User: An arginine on the UPF0175 family protein from Paracidobacterium acidisoli lies against a glutamate of my 82-residue minibinder and pairs with an aspartate. What surrounds it?

Target: MRIELDLPDDIAQALQSADLPRTAVDAIALEGYRSGKLGRGQVQRLLGFSTPMQVDAFLKEHDVYLNYTMEEYEKDLATLERLRNKEAASTKRSA

Starting binder: SNSEEEFKEFLNELVEKHPSVKPLAETIIKMLPSFSEEMLAVLLRILERLVDNYLNKNGGNISDEELKKILKEIIKIMEELQ

Advisor: That is target R40, meeting E48 and D52 on binder helix 3. This helix also covers target Y33, Y65 and Y68, and joins helix 4 against target Y73 and L80. Every structure and effect here is predicted, and nothing rests on measured binding. Each variant is compared with the parent, the best design so far.

User: Binder loop residue S36 hydrogen-bonds to target E87, and loop residue G59 grazes target K60. Would S36T with G59S be a step backward?

Advisor: More like standing still, by prediction. T36 touches target E87 without the hydrogen bond, while binder E38 gains a salt bridge to target K86, perhaps compensating. Swaps that only tie are not carried forward.

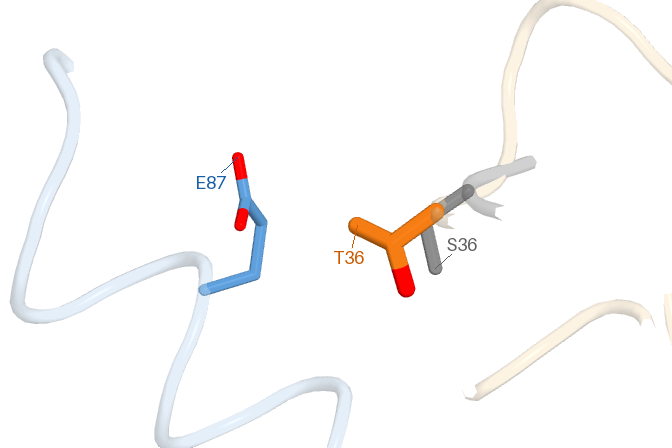
S36T beside target E87, with the old side chain gray, the new one orange and target residues blue. These views use one predicted model apiece and draw its polar contacts as dashes; the description keeps to bonds found in a majority of the models.

User: Binder E48 rests on target R40. Does E48Y enhance binding?

Advisor: No, predicted binding is about the same. Tyrosine also lies against target R40, so its ring may substitute for glutamate's packing.

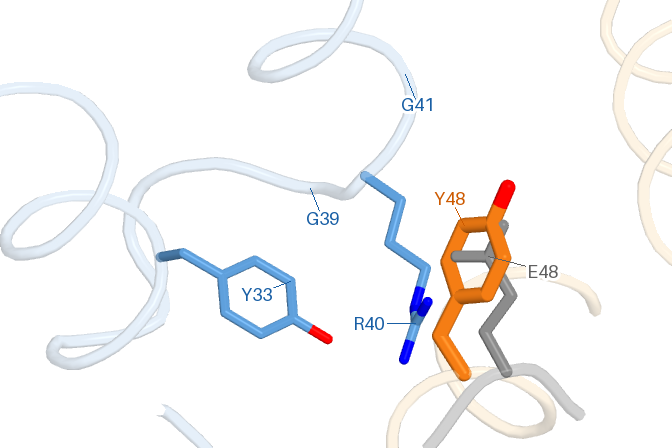
E48Y with target Y33, G39, R40 and G41.

User: On binder helix 1, F10 only brushes target R40. Could F10W boost affinity?

Advisor: No, computed affinity stays level. The larger ring still hardly reaches the arginine, so its extra surface probably goes unused.

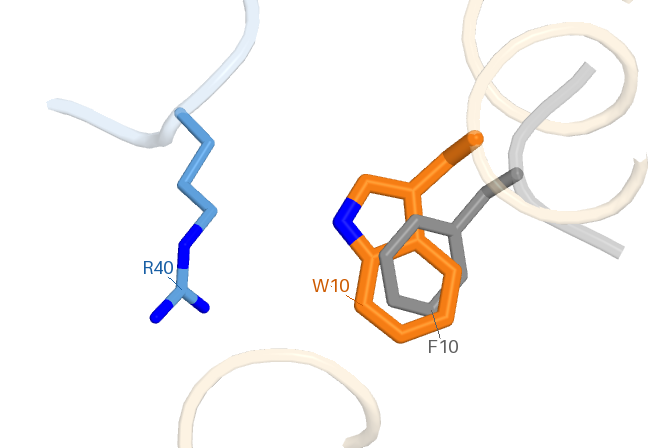
F10W beside target R40.

User: Binder E13, on helix 1, sits near the like-charged target D56, and V42, on helix 3, contacts target D76 and L80. Is E13D with V42F expected to raise or lower affinity?

Advisor: It is expected to do neither. D13 keeps the unfavorable charge. F42 adds contact with target T79, but binder R45 loses its salt bridge to target D76, possibly cancelling the gain.

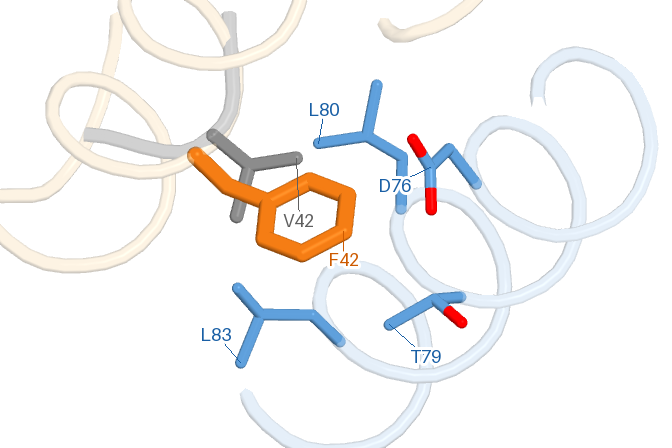
V42F with target D76, T79, L80 and L83.

User: Binder N53, on helix 3, touches target Y68 and hydrogen-bonds to its backbone, while E73, on helix 4, hydrogen-bonds to target Y73. Might N53H with E73K make a weaker binder?

Advisor: Not weaker, just equivalent in the model. Both new residues lean on their tyrosines without those bonds, suggesting that packing can suffice here.

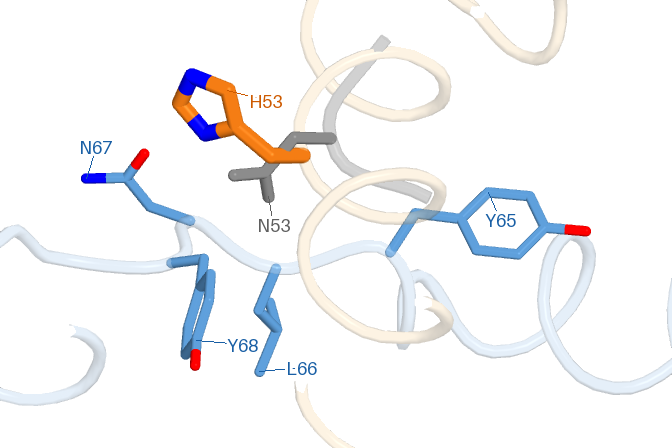
N53H with target Y65, L66, N67 and Y68.

User: Binder F10 skims target R40, and E13 faces the acidic target D56. Any binding benefit from F10Y with E13Y?

Advisor: Yes, a predicted benefit, and this becomes the parent. Y10 settles against target R40. Y13 covers target P52, M53 and D56, hydrogen-bonding to the aspartate. Replacing repulsion with a ring that packs and donates a hydrogen bond plausibly helps, though neither swap can be credited alone.

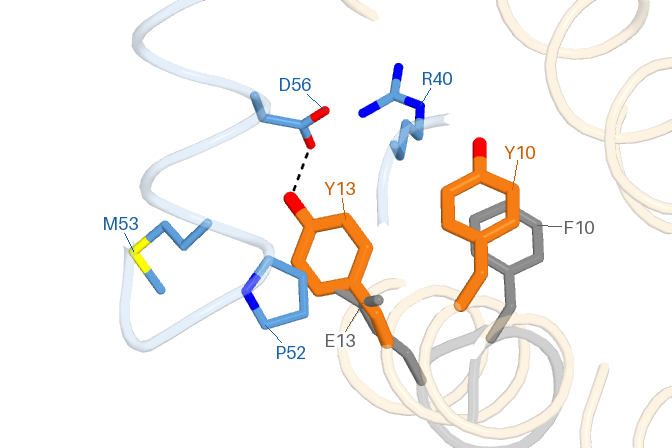
E13Y and F10Y with target R40, P52, M53 and D56.

User: Binder E9, on helix 1, now hydrogen-bonds to target Q44 and touches P52. Binder E48 contacts target G39 and R40, bonding to the arginine's backbone. Would E9I with E48W be a setback?

Advisor: Yes, predicted binding worsens. W48 reaches target Y33, but both hydrogen bonds go, and binder Y10 and Y13 slip off target R40 and P52, respectively. The lost bonds or the added bulk may unsettle helix 1.

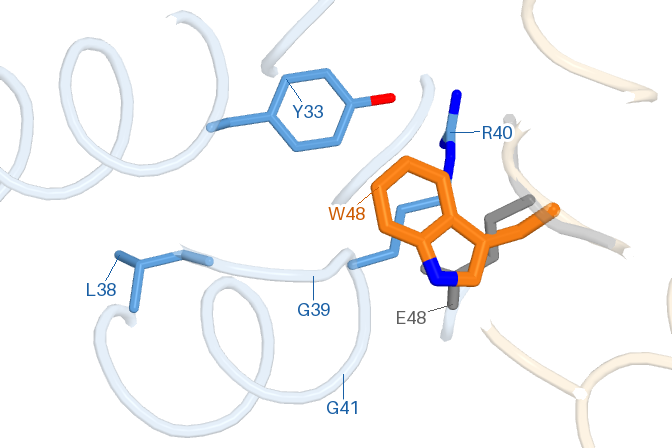
E48W with target Y33, L38, G39, R40 and G41.

User: Binder E6, on helix 1, touches target G41 and forms a salt bridge with target R45. Binder L81, on helix 4, meets target L80 and R84. Does E6Q with L81M improve binding?

Advisor: No, modelled binding is essentially unaltered. Q6 gives up the salt bridge, while M81 adds contact with target E81, which may balance the loss.

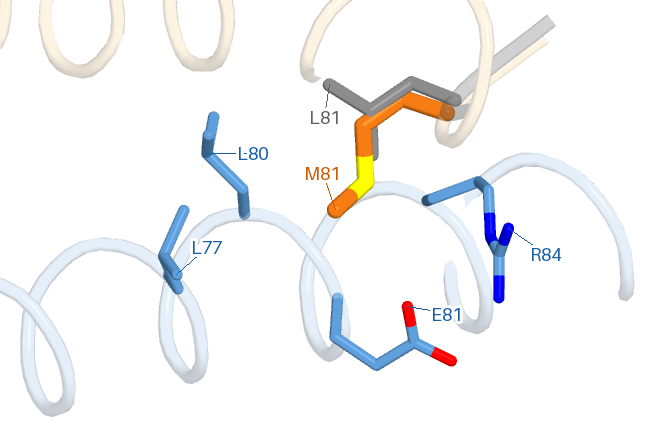
L81M with target L77, L80, E81 and R84.

User: Binder N2, early in helix 1, scarcely reaches target R45. Could N2I strengthen binding?

Advisor: No, it is predicted to stay level. Isoleucine makes equally faint contact, so this position is probably too peripheral to matter much.

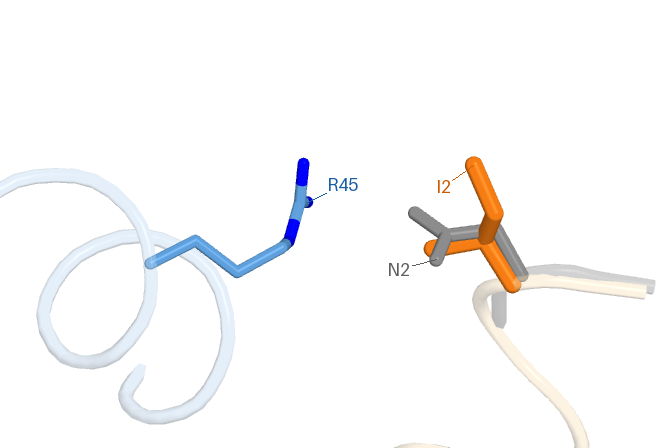
N2I beside target R45.

User: Binder M39, on helix 3, lies against target L83, R84 and E87. Should M39H enhance or reduce affinity?

Advisor: Neither is expected. Histidine touches target L80 and L83, and hydrogen-bonds to target E87 and the L80 backbone. These polar contacts seem an even trade for methionine's packing.

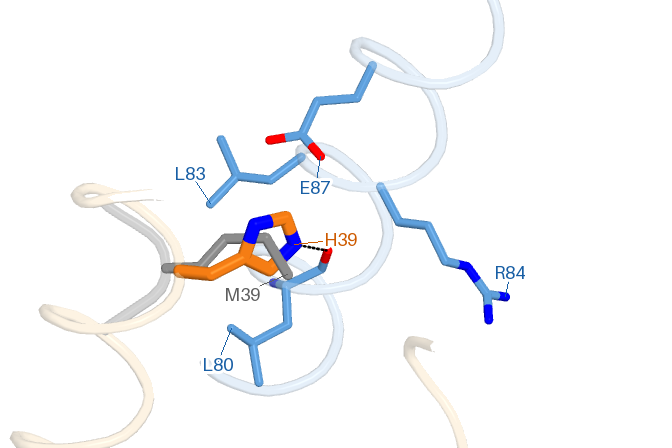
M39H with target L80, L83, R84 and E87.

User: Binder G59 sits in a loop just within reach of target K60. I wonder whether G59E weakens binding.

Advisor: It is predicted to be equivalent. A backbone hydrogen bond forms with target K60, but no salt bridge, so the new charge probably adds little.

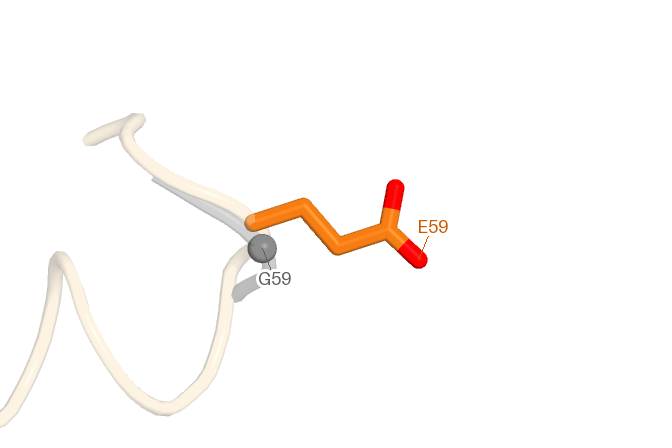
G59E, with no target residue close enough to draw.

User: Binder Y13 covers target P52, M53 and D56, and binder N56, on helix 3, rests on target Y65. Any benefit from Y13E with N56G?

Advisor: None, the pair is a predicted liability. E13 has no lasting target contact, and G56 hardly meets target Y65. Either loss could matter, and glycine may also loosen the helix.

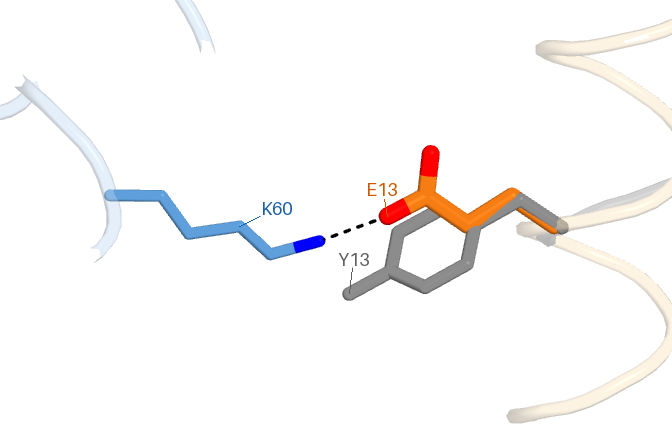
Y13E with target K60, the old binder overlaid on the new pose.

User: Binder E6 pairs with target R45, and V42 sits against target D76 and L80. Would E6K with V42S be a step backward?

Advisor: Yes, a large one in predicted binding. K6 has no steady contact, S42 retains only target L80, and target D76 switches its salt bridge from binder R45 to R49. Target R45 probably repels lysine, and serine offers less nonpolar surface, but the effects cannot be separated.

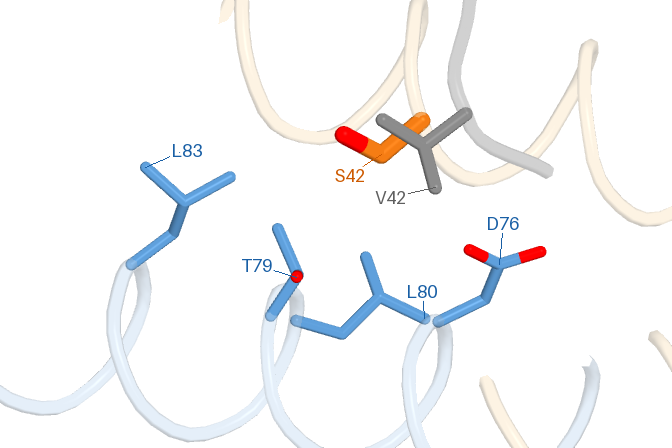
V42S with target D76, T79, L80 and L83.

User: Binder M39 contacts target L83, R84 and E87, while binder E48 holds target G39 and R40. Does M39E with E48N enhance binding?

Advisor: No, it reduces predicted binding. E39 gains a salt bridge to target R84 but packs only against L83, and N48 loses target G39 and the bond to the R40 backbone. Binder S36 and E80 lose hydrogen bonds too. The new charge pair apparently cannot repay all that.

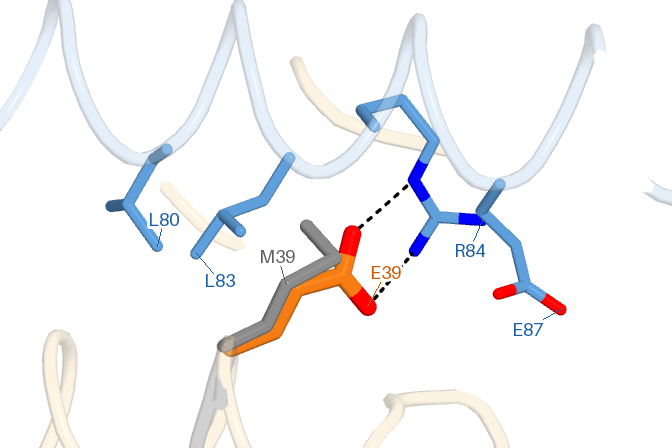
M39E with target L80, L83, R84 and E87.

User: Binder E48 bonds to the backbone of target R40, and I77, on helix 4, touches target Y73 and L77. Could E48K with I77L boost affinity?

Advisor: No, computed affinity falls sharply. K48 loses steady contact, and binder E6 and Y10 lose their hold as well. The new leucine trades target Y73 for L80. A positive charge beside target R40 is the likelier cause, although the leucine may contribute.

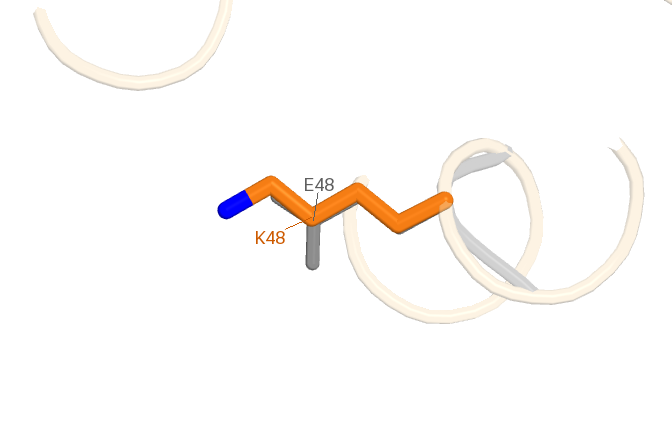
E48K, the old binder overlaid on the new pose, with no target residue close enough to draw.

User: Binder E6 meets target G41 and R45. Is E6D expected to be affinity-enhancing or affinity-reducing?

Advisor: It is expected to be enhancing, and this variant becomes the parent. Aspartate keeps the same packing and salt bridge, so the contacts do not explain the gain. A shorter side chain may cost less flexibility to hold in place.

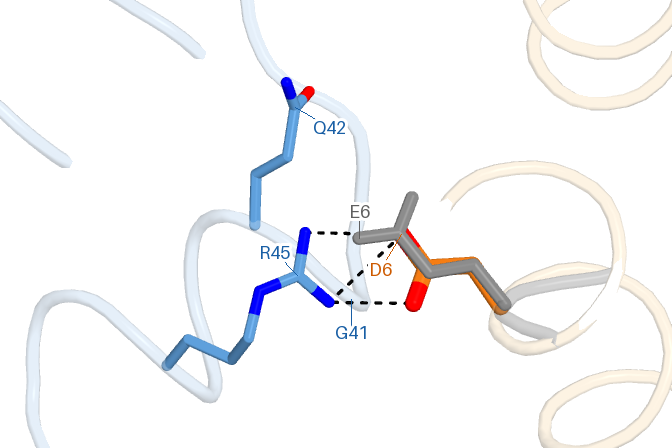
E6D with target G41, Q42 and R45.

User: Binder E73 hydrogen-bonds to target Y73. Can you tell me whether E73L makes a weaker binder?

Advisor: The prediction is no weaker, just equivalent. Leucine lies against the ring, as lysine does in the E73K variant, again suggesting the bond is replaceable.

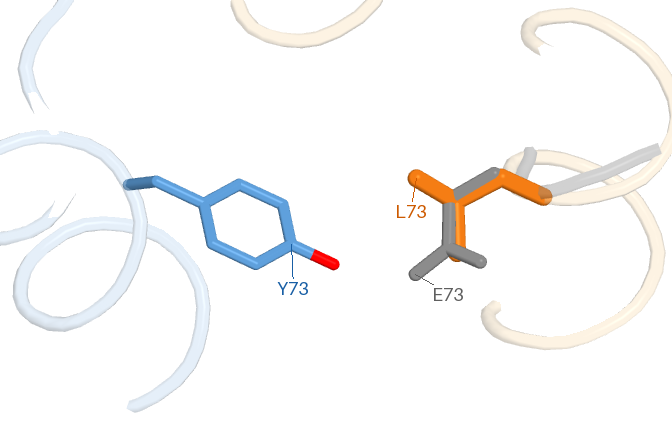
E73L beside target Y73.

User: Binder E9 contacts target Q44 and P52, and binder N53 contacts target Y68. Any binding benefit from E9Q with N53Q?

Advisor: No predicted benefit, and no harm. Q9 keeps glutamate's contacts, and Q53 keeps the backbone bond to target Y68 while losing the packing. Preserved hydrogen bonding may explain the tie.

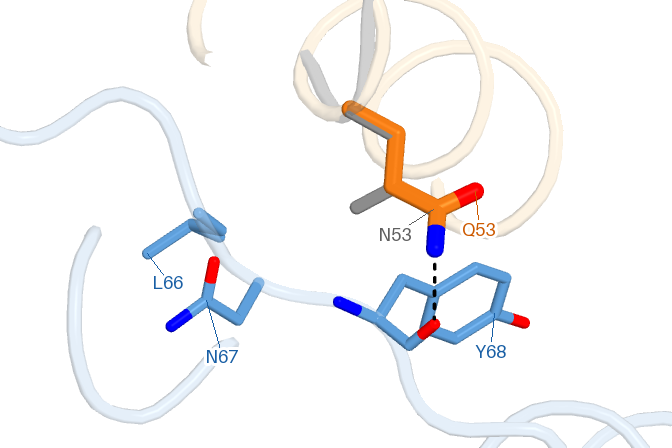
N53Q with target L66, N67 and Y68.

User: Which design comes out best overall?

Advisor: The one carrying E6D, F10Y and E13Y. It is predicted to bind far better than the starting design, with a confidently modelled interface.

Final binder: SNSEEDFKEYLNYLVEKHPSVKPLAETIIKMLPSFSEEMLAVLLRILERLVDNYLNKNGGNISDEELKKILKEIIKIMEELQ

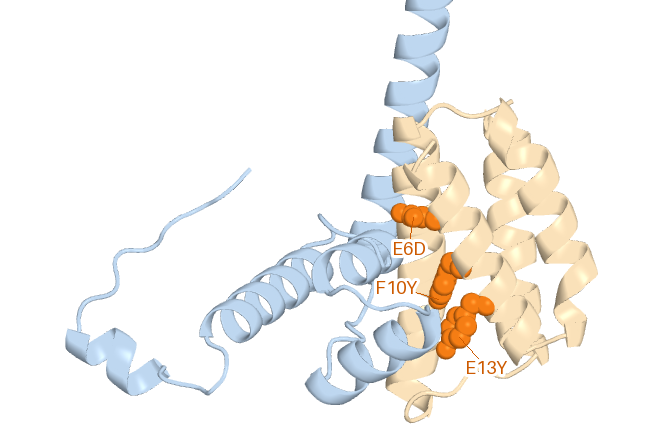
The final complex, with the target pale blue, the binder pale orange and side chains that differ from the start as orange spheres.

User: What does this target want from a binder?

Advisor: On binder helix 1, the predictions favor aspartate at 6, facing target R45, and tyrosines together at 10 and 13, against target R40 and the P52, M53 and D56 patch.

On helix 3, they favor keeping glutamate at 48 beside target R40, although tyrosine ties in the starting design. Position 42 suits a nonpolar side chain against target L80, and 39 accepts methionine or histidine. Binder R45 and D52 supply salt bridges, and L43, I46, R49, L50 and L55 supply packing, though no swap tests them. Binder positions 2, 36, 53, 59, 73 and 81 tolerate the swaps tried, without gain.

The predictions argue most strongly against lysine at binder 6 or 48, near the target's arginines. They also disfavor tryptophan or asparagine at 48, glutamate at 13 or 39, and removing contacts at 9, 42 or 56. Each of these warnings comes from paired swaps, so the blame on any single residue remains an inference.